Nanobody variants against a Cetobacterium DUF4252 domain-containing protein

The starting design is a 126-residue nanobody that sits across a helix and neighbouring strands of a DUF4252 domain-containing protein from Cetobacterium. All structures and binding outcomes described here are computed predictions rather than measurements.

Target sequence: MKKILLFLFSLTLSASLLANSDNYNFPKLKEKMEKDGYKLEYVKKDEGFNFKKGDSHVEVTDYKTYAKLNDAIANSINLLEEKGFKLVTQECDFGNGILVFTNPSIKDYAFVLSANYKKNIMLNTGGSPKDVEFSVKTLQETLKPVKK

Starting nanobody: EVQLVESGGGLVQAGGSLRLFCAASGFTVSNYAMAWLRQAPGKRREWVADIDYEGRTIYADSVKDRFTISRDNAKNTVSLQMNSLKPEDTAIYFCARGGTNNPLERYLIRHFPGYWGQGTQVTVSS

Residues are numbered sequentially along each chain, without an antibody scheme. CDR3 supplies most of the interface. Its Leu104, Leu108 and Phe112 cover a largely nonpolar target patch around Leu79, Leu80, Phe85 and Phe111, while its Tyr107 and Arg110 make polar contacts. In CDR2, Glu54, Arg56 and Ile58 meet the target's strands at Lys44, Tyr42 and Lys52, respectively. Each step is made on the best design so far, called the baseline, and compared with it.

Step 1 swaps leucine 104 to isoleucine in CDR3, and the variant outperforms the starting design in silico. Ile104 keeps leucine's contacts with target Ser76, Phe111 and Asn124 and adds Leu79 and Leu80 on the helix, so branching nearer the backbone seems to fit better. Elsewhere, binder Trp47 and Ile58 gain packing, Arg56 loses a hydrogen bond and comes near target Lys44, and binder Glu105 and Arg106 lose their salt bridges. Ile104 is carried forward.

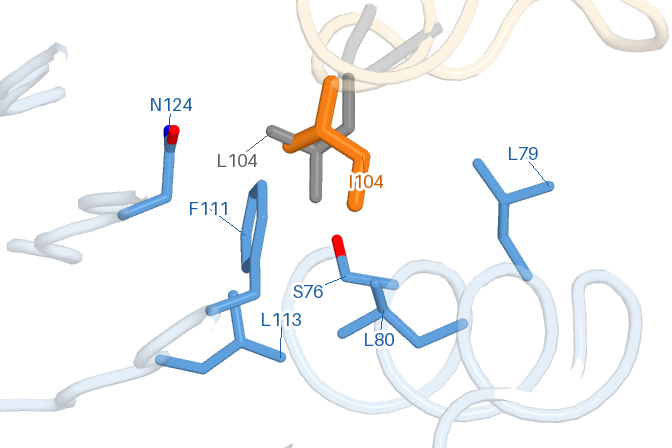
Leucine 104 (gray) to isoleucine (orange), with target residues including Ser76, Leu79, Leu80 and Phe111 in blue. Throughout, dashed lines are the polar contacts of just the one model drawn; the text follows the consensus of the predictions, so the two can differ.

In step 2, tyrosine 107 to leucine in CDR3 underperforms the baseline by a wide margin in silico. Tyr107 hydrogen-bonds to target Asn50 and Glu59 and lies against His57. The variant cannot be placed reliably, plausibly because leucine has neither the hydroxyl nor the flat ring for this polar stretch of strand.

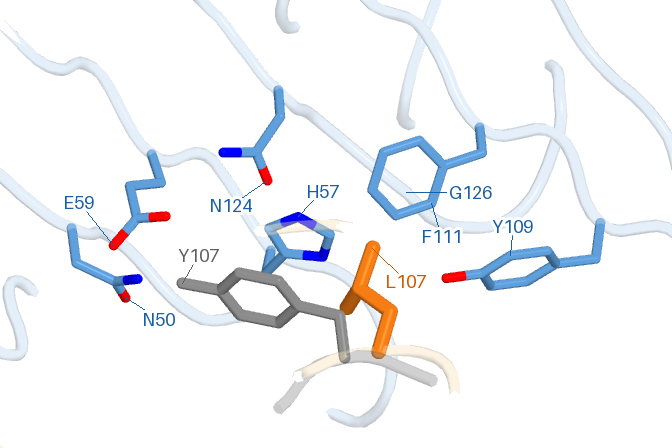
Tyrosine 107 to leucine, overlaid on the baseline pose near target Asn50, His57 and Glu59.

Step 3 takes tyrosine 107 to histidine, which heavily underperforms in silico. No dependable complex emerges. Histidine is aromatic and can hydrogen-bond, but it may be too short to reach target Asn50 and Glu59 as tyrosine does.

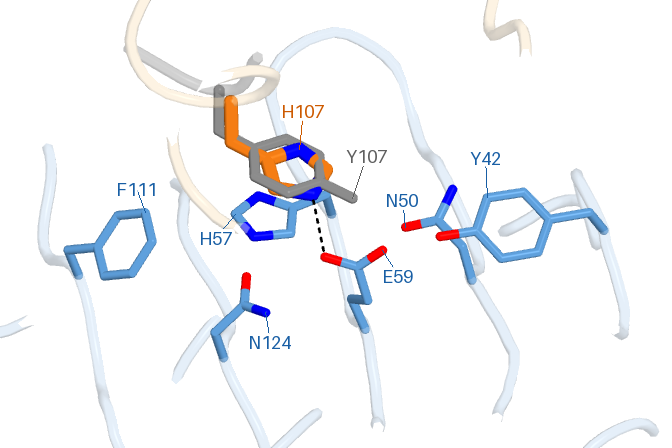
Tyrosine 107 to histidine, with target Asn50, His57 and Glu59.

Glutamate 105 to tryptophan, in CDR3, is step 4, and in silico it underperforms severely. Glu105 rests against target Leu79, with Lys83 nearby. A bulky, uncharged ring may be hard to accommodate beside the helix, though the variant's placement is too uncertain to show this.

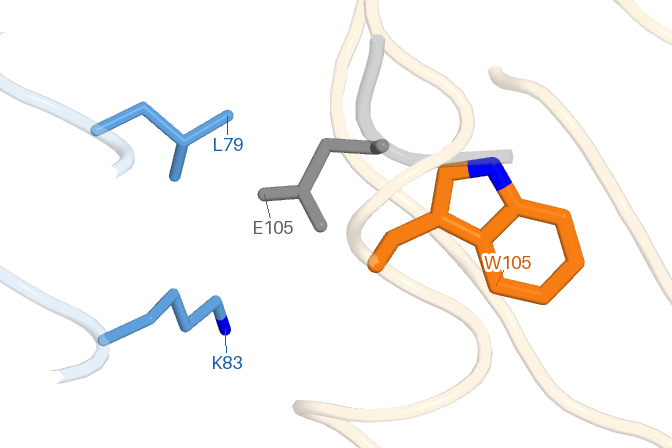
Glutamate 105 to tryptophan, superimposed on the baseline pose beside target Leu79 and Lys83.

Step 5 moves to CDR2 with isoleucine 58 to threonine, a swap that greatly underperforms in silico. Ile58 sits against target Glu41, Tyr42 and Lys52. The variant has no trustworthy pose, and the likely cost is the nonpolar surface that the smaller, more polar threonine gives up.

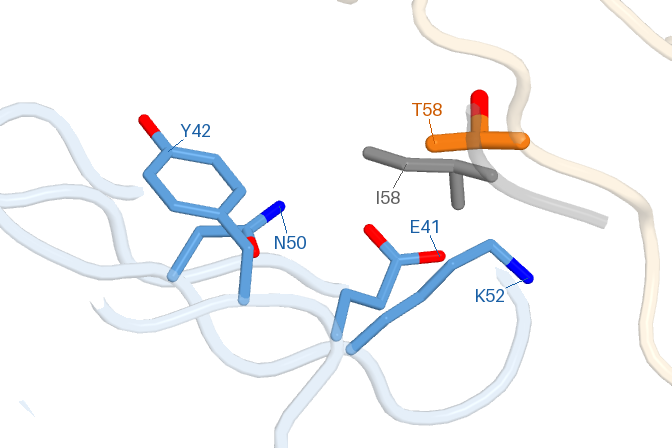
Isoleucine 58 to threonine, with target Glu41, Tyr42 and Lys52.

With isoleucine 104 to tyrosine, step 6 underperforms by a large margin in silico. Ile104 is tucked between the target's helix and strand residues Phe111 and Asn124. That space is probably too tight for a phenol ring, and the variant's binding mode is left unresolved.

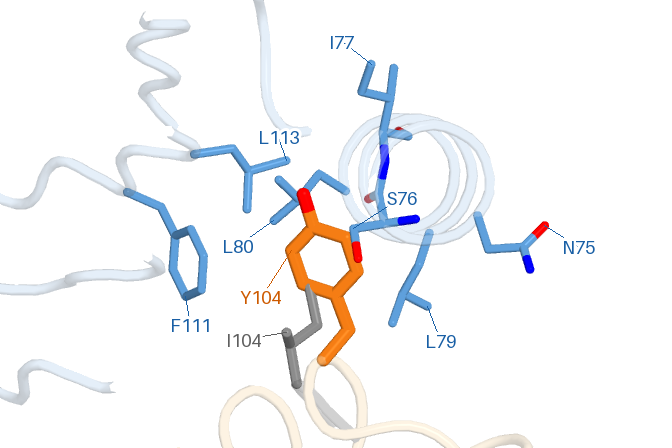
Isoleucine 104 to tyrosine, overlaid on the baseline pose among target Ser76, Leu79, Leu80 and Phe111.

Step 7 swaps arginine 110 to histidine in CDR3 and strongly underperforms in silico. Arg110 forms a salt bridge with Asp55 in a target loop. Histidine, shorter and mostly neutral, is unlikely to sustain that pairing, which may be why no convincing complex is predicted.

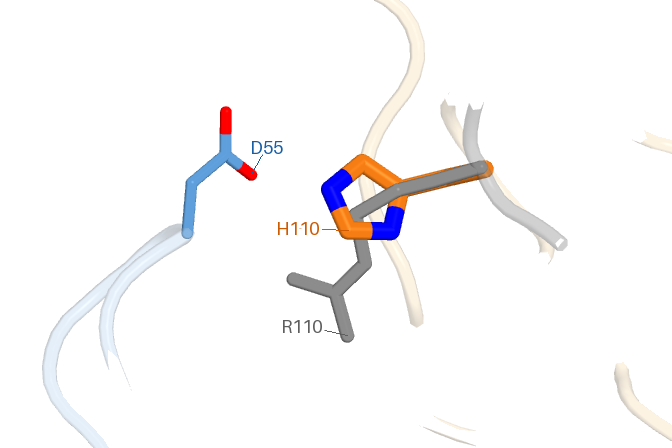
Arginine 110 to histidine, with target Asp55.

In step 8, isoleucine 104 to asparagine underperforms sharply in silico. The variant cannot be positioned with confidence. Asparagine is close to isoleucine in size, so the likelier problem is a polar amide against target Leu79, Leu80 and Phe111.

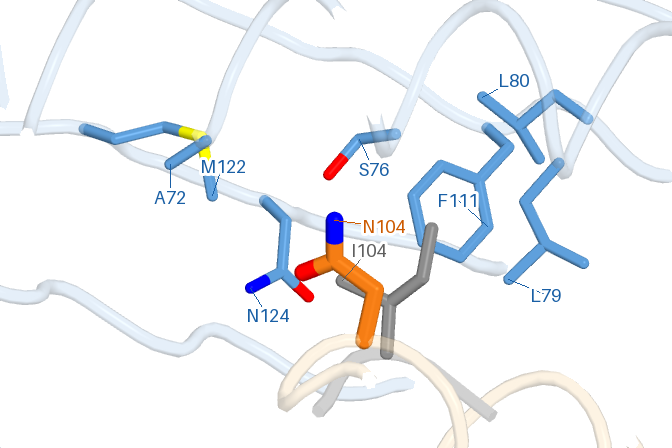
Isoleucine 104 to asparagine, set on the baseline pose near target Leu79, Leu80, Phe111 and Asn124.

Step 9, threonine 100 to serine in CDR3, outperforms the baseline in silico. Either residue only grazes target Leu79, so the contacts do not explain the gain. Ser100 joins Ile104 in the baseline.

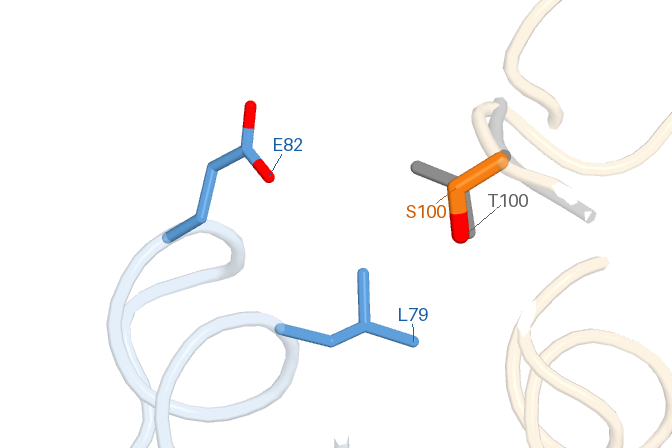
Threonine 100 to serine, with target Leu79 and Glu82.

Isoleucine 58 to valine follows in step 10 and underperforms heavily in silico. Valine still touches target Lys52 but no longer reaches Tyr42. Binder Trp47 also loses its contact with target Lys52, and binder Arg56 its salt bridge to target Glu47, while CDR3 gains polar contacts with target Lys83. Together with the threonine result, this suggests that isoleucine's full length helps seat CDR2.

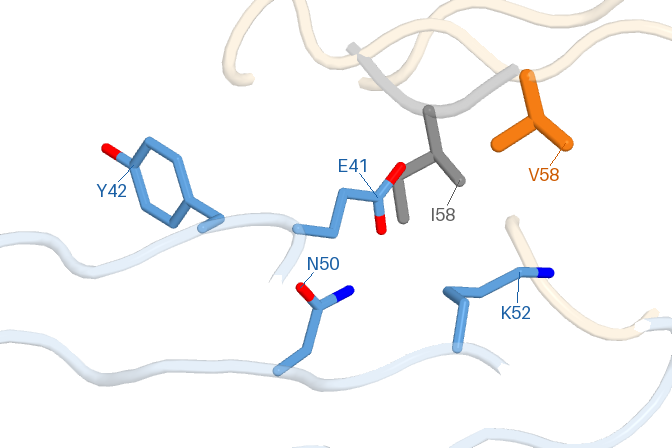
Isoleucine 58 to valine, with target Tyr42 and Lys52.

Step 11 swaps arginine 56 to tyrosine in CDR2, and the result outperforms the baseline in silico. Arg56 touches target Tyr42 and pairs with Glu47, but holds its positive charge close to Lys44. Tyr56 gives up the salt bridge and lies against both Tyr42 and Lys44, while binder Asp52 gains a salt bridge to that lysine. Trading repulsion for packing is a plausible cause, and Tyr56 is kept.

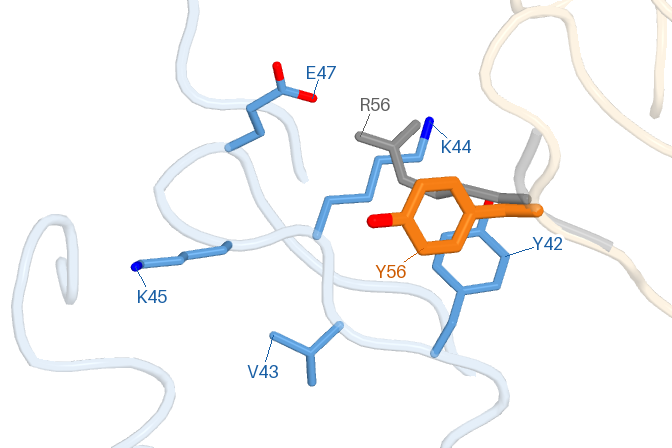
Arginine 56 to tyrosine, with target Tyr42, Lys44 and Glu47.

In step 12, leucine 108 to tyrosine in CDR3 greatly underperforms in silico. Leu108 nestles among target Leu79, Leu80, Phe85 and Phe111. The variant yields no reliable arrangement, perhaps because a larger ring with a polar tip cannot fit this hydrophobic cluster.

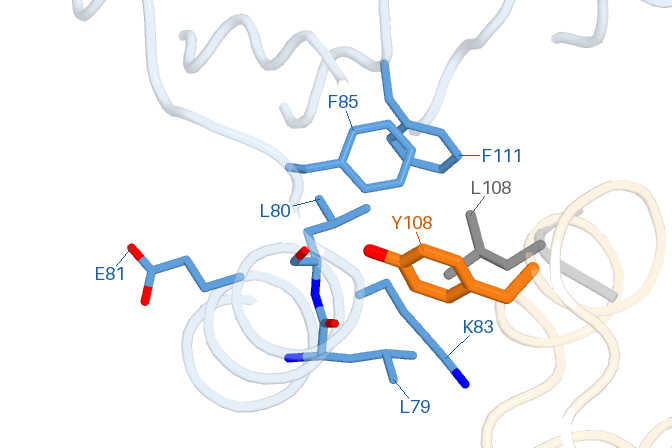
Leucine 108 to tyrosine, overlaid on the baseline pose among target Leu79, Leu80, Phe85 and Phe111.

Tyrosine 107 to arginine, step 13, underperforms by a wide margin in silico. Its placement is uncertain. Arginine could in principle pair with target Glu59, but a flexible charged chain apparently cannot replace tyrosine's ring against His57 and its hydrogen bonds to Asn50 and Glu59.

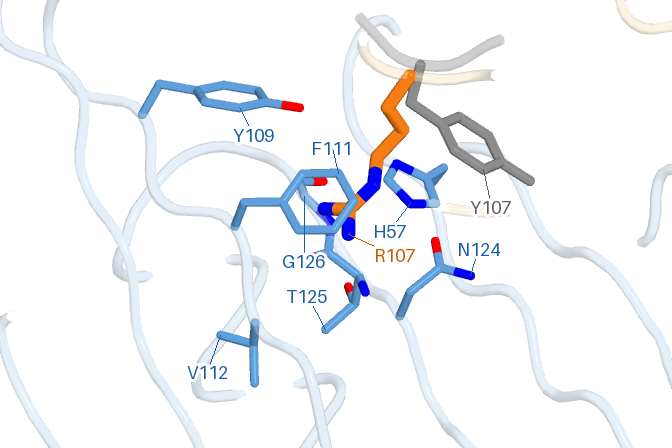
Tyrosine 107 to arginine, superimposed on the baseline pose near target His57, Tyr109 and Phe111.

Step 14 takes phenylalanine 112 to glutamine in CDR3 and roughly matches the baseline in silico. Phe112 leans on target Lys83 and Ile106, whereas glutamine loses Ile106 and adds hydrogen bonds with Lys83. Other CDR3 residues gain contacts with target Lys83 and Tyr109, but binder Arg110 loses its salt bridge. The changes appear to cancel, and the baseline keeps Phe112.

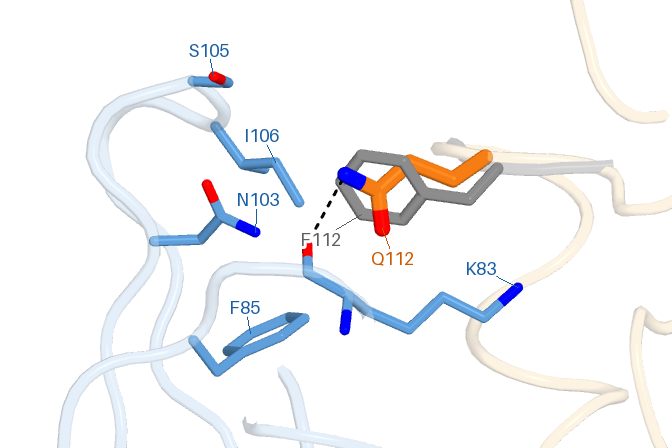
Phenylalanine 112 to glutamine, with target Lys83, Phe85 and Ile106.

In step 15, tyrosine 56 to glutamate underperforms in silico. Glutamate still contacts target Tyr42 and Lys44 but forms no salt bridge with the lysine, and binder Arg110 loses its pairing with target Asp55. A broad ring may serve this site better than an opposite charge.

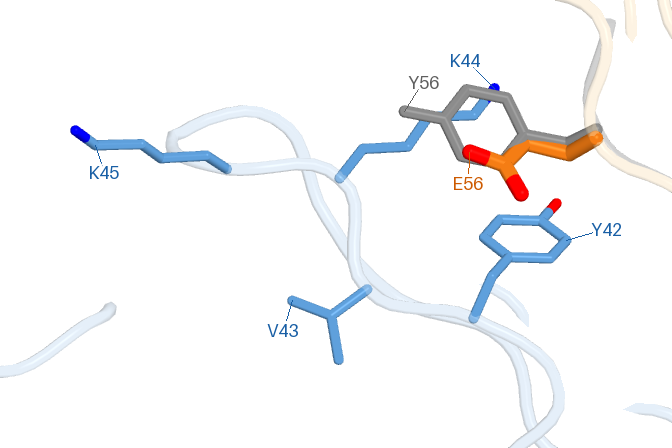
Tyrosine 56 to glutamate, with target Tyr42 and Lys44.

Step 16 swaps tyrosine 56 to aspartate, which underperforms severely in silico. Aspartate touches target Tyr42 but not Lys44. Binder Asp52 loses its salt bridge to Lys44, and binder Ile58 and Arg106 lose their contacts with Tyr42, although CDR3 gains some with target Lys83 and Phe85. A short acid in an already acidic CDR2 seems to unsettle this side of the interface, and Tyr56 stays.

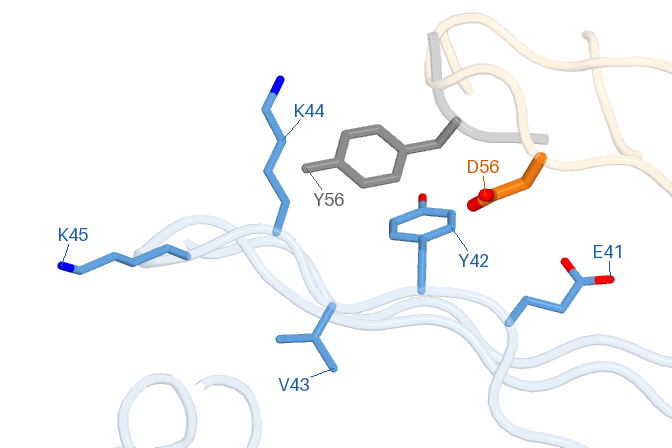
Tyrosine 56 to aspartate, with target Glu41, Tyr42 and Lys44.

The best design overall combines arginine 56 to tyrosine, threonine 100 to serine and leucine 104 to isoleucine. It far outperforms the starting design in silico, and its interface is predicted with confidence.

Final nanobody: EVQLVESGGGLVQAGGSLRLFCAASGFTVSNYAMAWLRQAPGKRREWVADIDYEGYTIYADSVKDRFTISRDNAKNTVSLQMNSLKPEDTAIYFCARGGSNNPIERYLIRHFPGYWGQGTQVTVSS

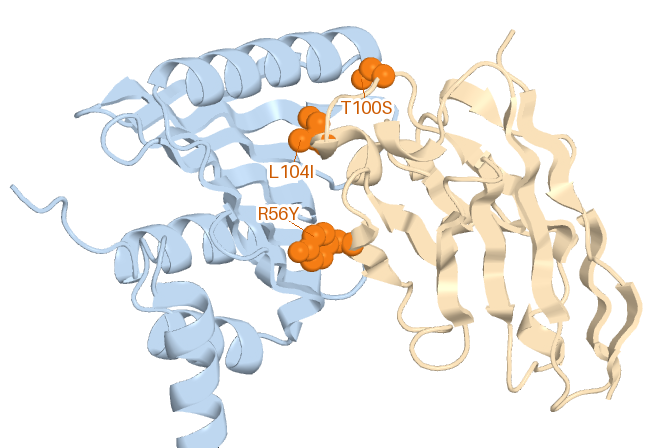
The final complex, with the target in pale blue, the nanobody in pale orange, and its Tyr56, Ser100 and Ile104 side chains as orange spheres.

The predictions favor a binder whose CDR3 fills the target's Leu79, Leu80 and Phe111 patch with medium-sized aliphatic side chains, isoleucine at 104 and leucine at 108. They also favor tyrosine at 107 to reach target Asn50 and Glu59, and arginine at 110 facing target Asp55. Binder position 112 accepts phenylalanine or glutamine, and serine is preferred to threonine at 100 for no evident structural reason. In CDR2, the preference is for tyrosine at 56 and isoleucine at 58, covering target Tyr42, Lys44 and Lys52. On the same computed evidence, the binder should avoid tyrosine at 104 or 108, a polar amide at 104, tryptophan at 105, leucine, histidine or arginine at 107, histidine at 110, smaller side chains at 58 and acids at 56.